The target is the E3 ubiquitin-protein ligase makorin (MKRN) from Arabidopsis thaliana.

Target sequence: MSDRILCKFFVHGSCLKGENCEFSHDSKDPPNNVCTFYQKRICLYGSRCRYDHVRAASNLPLSSDSESLDRSISTTPSRHLQQQGDNNDGDKSSNVYCIHPREYPICSFAAAGDCPRGNQCPHMHGDLCNTCGKKCLHPFRPEEREEHTKECEKKQKHIEALKQSQDIECSVCLDRILSKATPGERKFGLLTECDHPFCIQCIRNWRSSAPVSGMDVNSTLRACPICRKLSYFVVPSVVWYSSPEEKKEIIDIYKAKLRSIDCKHFNFGNGNCPFGASCFYKHAYSDGHLEEVVLRHLGSQEGETVITDSIRLSEFLGGLQIF

Starting minibinder: SKVKIVVTVEGDPEELKLIARRLRFLARKMKLKVEVTIETDGTTITVKVEGSPQEVEWFRMFLEILARMHGAQVTVVEIEVE

Every structure and every change in binding described here comes from computation rather than measurement.

With F62I in the binder's second helix, the predicted complex seems about as tightly bound as before. Neither version settles into a reliable position on the target, so there are no contacts to compare. The starting design remains the baseline.

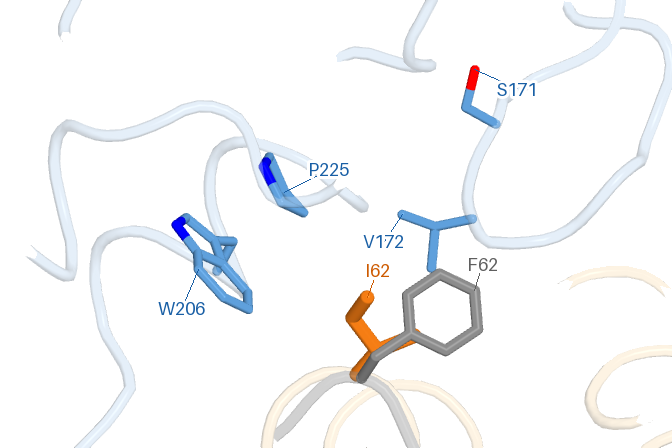
F62I near target residues V172, W206 and P225, with the old side chain in gray, the new one in orange and the target's residues in blue. These views use one predicted model apiece and draw its polar contacts as dashes; a bond that most other predictions lack is treated as absent in the text.

Given E57I, also in helix 2, we would expect essentially unaltered binding. The isoleucine is modelled against the target's M215, I322 and F323, whereas the glutamate could not be placed with confidence. These hydrophobic contacts bring no clear benefit, and the mutation is dropped.

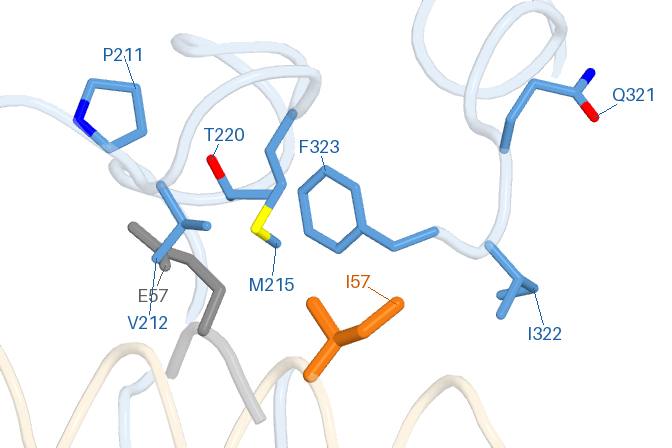
E57I with target residues M215, I322 and F323.

R22V, in helix 1, leaves predicted binding roughly as it is. The binder's placement is uncertain with either residue, so contacts offer no explanation. R22 stays.

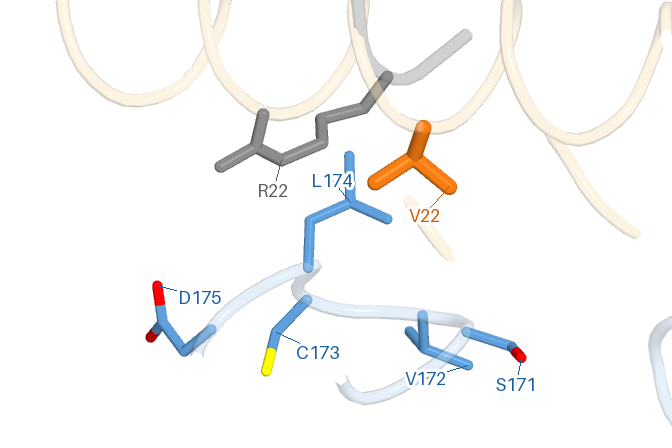
R22V beside target residues S171 through D175.

Candidate F62L is predicted to be strongly affinity-enhancing. The binder now has a well-defined position, with L62 resting against the target's V172 and W206. Phenylalanine and isoleucine are hydrophobic too, so the difference probably lies in shape: leucine is smaller than the former and branches farther from the backbone than the latter. F62L becomes the baseline.

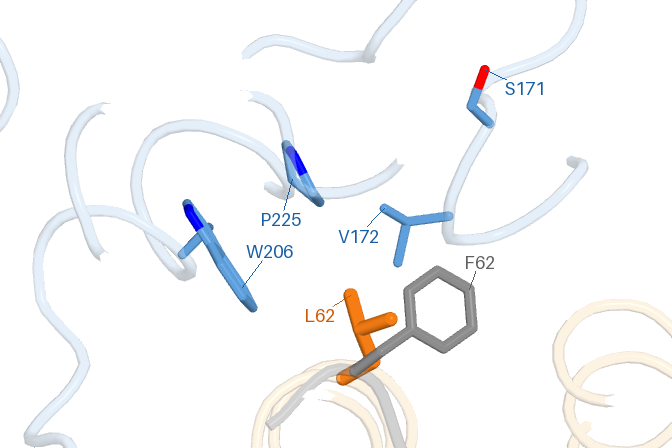
F62L with target residues V172, W206 and P225.

With I65T, the modelled complex seems just about as tightly bound. In helix 2, I65 touches the target's C202, N205 and W206, and threonine keeps only N205 and W206. The binder's L62 and M69 also lose some packing, while its E55 gains a salt bridge to target R228 and its R68 gains hydrogen bonds to target S209 and the N205 backbone. These changes may offset each other. The baseline keeps I65.

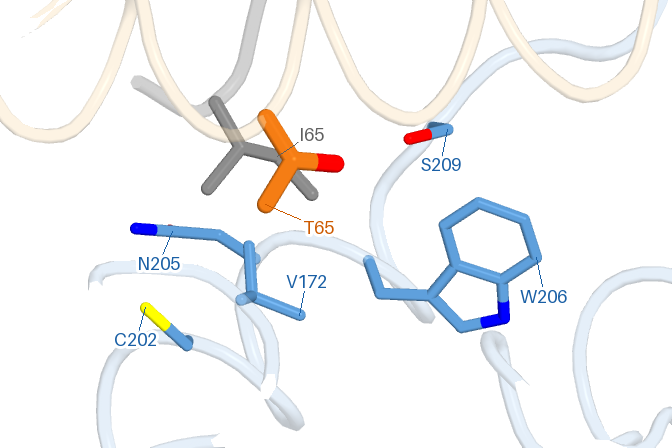
I65T with target residues C202, N205 and W206.

Given R22T, binding is expected to be slightly diminished. R22 lies against the target's C173 and L174, hydrogen-bonds to the C173 backbone and forms a salt bridge with D175. Threonine instead touches target V172 and bonds to its backbone. The binder shifts, so that its R21 takes over much of the old arginine's role while its E57 loses hold of target V212 and M215. That loss may account for the small penalty, and the mutation is set aside.

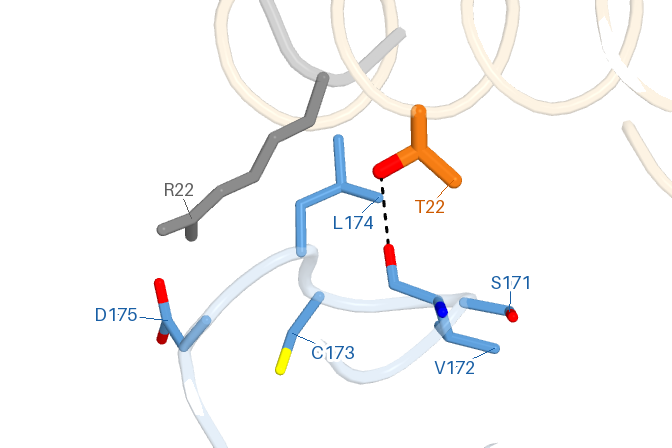
R22T with target residues V172, C173, L174 and D175.

What R22S does to predicted binding is strengthen it greatly. Serine gives up the salt bridge to target D175 but keeps the hydrogen bond to the C173 backbone and the contact with L174. The binder's M69 also loses touch with target C173, so the contacts alone do not explain the gain. A small, unbranched polar residue may fit this loop more comfortably than long arginine or branched threonine. R22S joins F62L in the baseline.

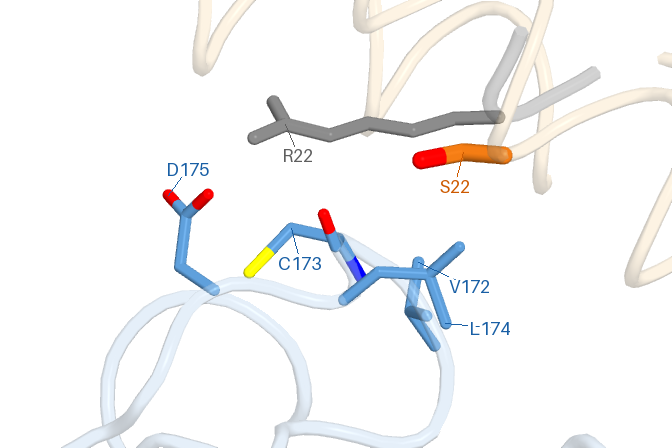
R22S beside target residues V172 through D175.

Candidate M30W/W58D is predicted to be sharply affinity-lowering. In the baseline, M30 in helix 1 touches target I226. W58 in helix 2 nestles among the target's W206, M215, T220, A223, P225 and R228, and hydrogen-bonds to the P225 backbone. After the mutations, the binder can no longer be placed reliably. A charge in this largely nonpolar patch could be costly, as could extra bulk at position 30, but the two effects cannot be separated. Neither mutation is kept.

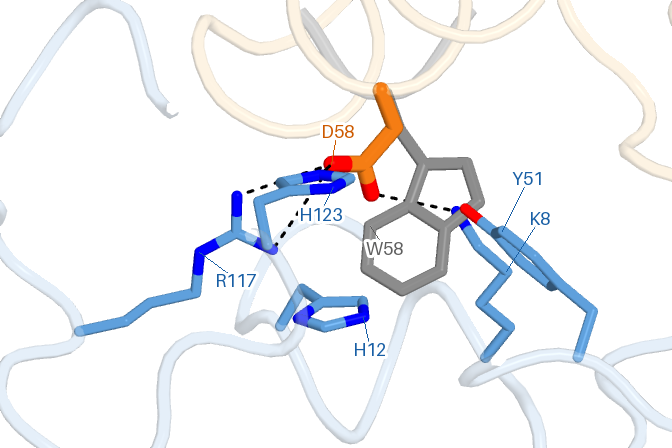
W58D, with the old binder laid onto the new pose, near target residues K8, H12, Y51, R117 and H123.

With R68A/M69Q, toward the end of helix 2, the computed complex seems about as tightly bound as the baseline. R68 only grazes the target's N205 and S208, and alanine makes no lasting contact. M69 sits against target Q201 and C202, whereas glutamine merely brushes these and C173, D175 and K180. Neither original side chain appears essential, and the baseline stands.

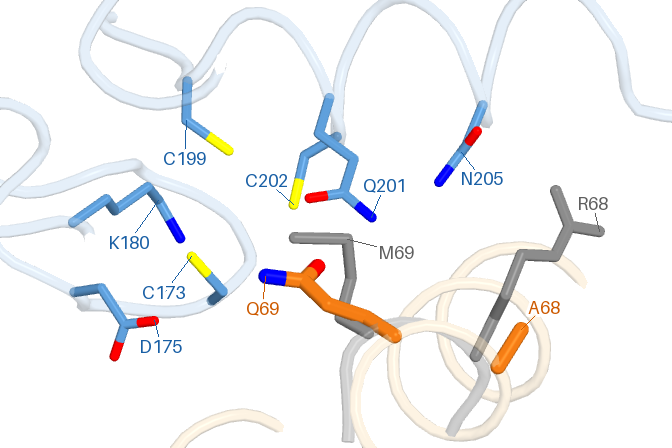
R68A/M69Q with target residues C173, Q201, C202 and N205.

Given E57S/R68N, we would expect much the same binding. Serine loses the glutamate's hydrogen bond to the backbone of target V212 but still touches V212 and M215. Asparagine gives up the faint contacts of R68. Elsewhere, the binder's F25 and M69 pick up target S171 and C173, respectively, which may compensate. The pair is not carried forward.

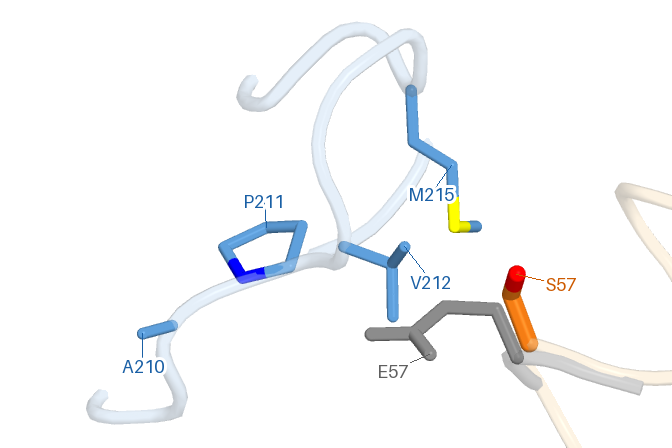
E57S with target residues P211, V212 and M215.

L18R/R68K strengthens predicted binding. In helix 1, L18 has no stable partner, while arginine reaches the target's D175 to form a salt bridge. At position 68, lysine settles against target N205, which arginine only skimmed. Either change could help, and this candidate does not tell them apart. Both enter the baseline.

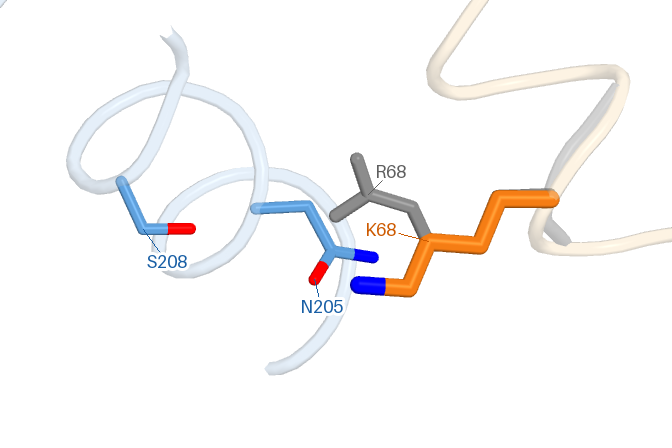
R68K with target residues N205 and S208.

Candidate R18Y is predicted to be affinity-preserving. Tyrosine loses the salt bridge to target D175 and finds no steady partner, and the binder's K68 slips off target N205. However, the binder's R21 now pairs with D175, so a neighboring arginine may be covering the loss. The baseline retains R18.

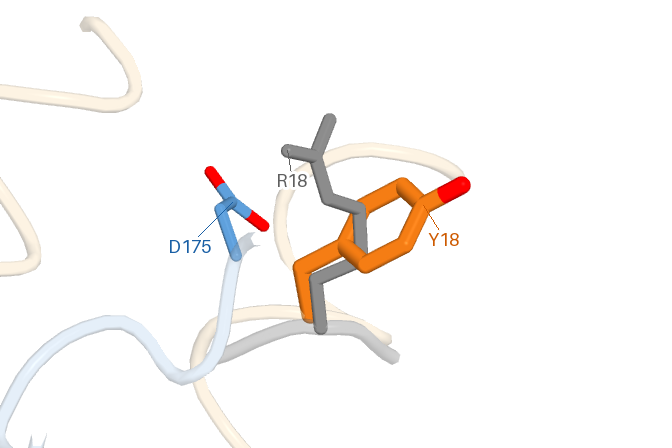
R18Y with target residue D175.

With W58V, the modelled complex seems about equally tightly bound. Valine still meets the target's W206 and P225, but loses T220, A223, R228 and the backbone hydrogen bond. Packing shifts elsewhere too: the binder's F25, L26 and Q54 gain contacts, while its R21, M61 and L62 lose some. A smaller hydrophobic residue apparently suffices here, though it offers no advantage, and W58 stays.

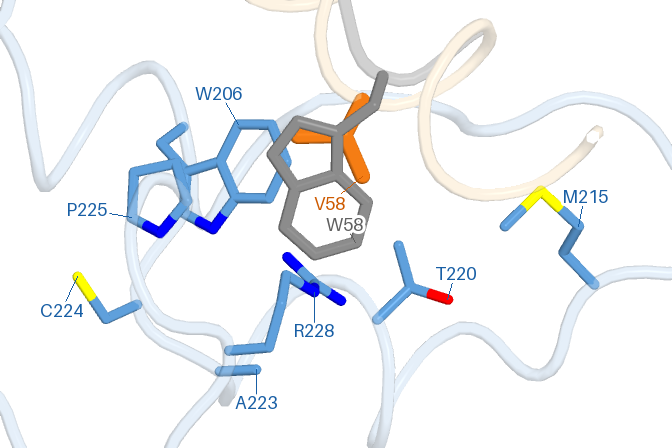
W58V with target residues W206, T220, A223, P225 and R228.

Given R18K, binding is expected to be largely unaltered. Lysine keeps the positive charge but does not hold arginine's salt bridge to target D175, or any other steady contact. As with tyrosine, this suggests that the bridge from position 18 is dispensable, leaving the source of the L18R/R68K gain unresolved. The baseline is unchanged.

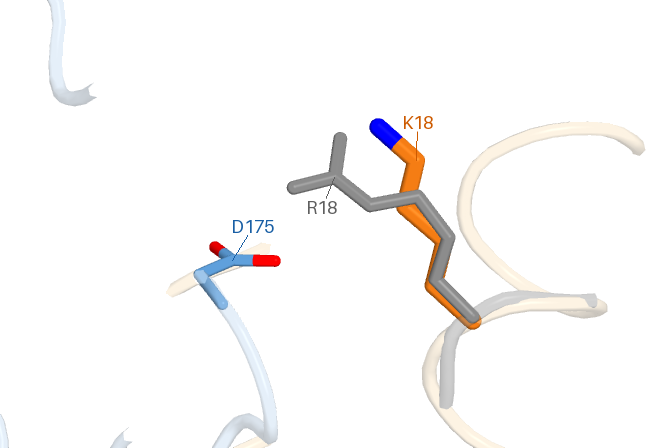
R18K with target residue D175.

The best design of the series is L18R/R22S/F62L/R68K, which has a confidently modelled interface and is predicted to bind far better than the start.

Final sequence: SKVKIVVTVEGDPEELKRIARSLRFLARKMKLKVEVTIETDGTTITVKVEGSPQEVEWFRMLLEILAKMHGAQVTVVEIEVE

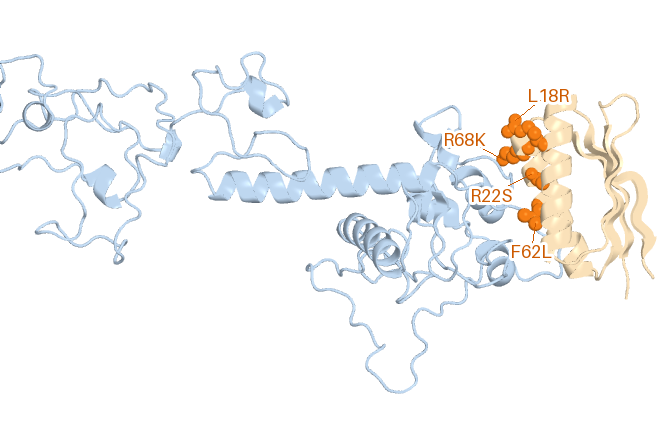
The whole final complex, with the target in pale blue, the binder in pale orange and the L18R/R22S/F62L/R68K side chains as orange spheres.

Against this target, the predictions favor a binder with a hydrophobic face on helix 2. The binder's W58, M61, L62 and I65 gather around target W206, and its L66 covers target V172 and C173. Shape appears to matter at position 62, where leucine does far better than phenylalanine or isoleucine. Position 58 accepts tryptophan or valine, and position 65 tolerates threonine.

On helix 1, the predictions favor a small, unbranched hydrogen-bonding residue at position 22. Serine there meets the backbone of target V172 and C173, while the binder's R21 and F25 lie against target L174. Arginine at 18 and lysine at 68 help when introduced together, although binder positions 18, 57, 68 and 69 all tolerate other residues. The choices to avoid are phenylalanine or isoleucine at 62, arginine or threonine at 22, and the combination of tryptophan at 30 with aspartate at 58.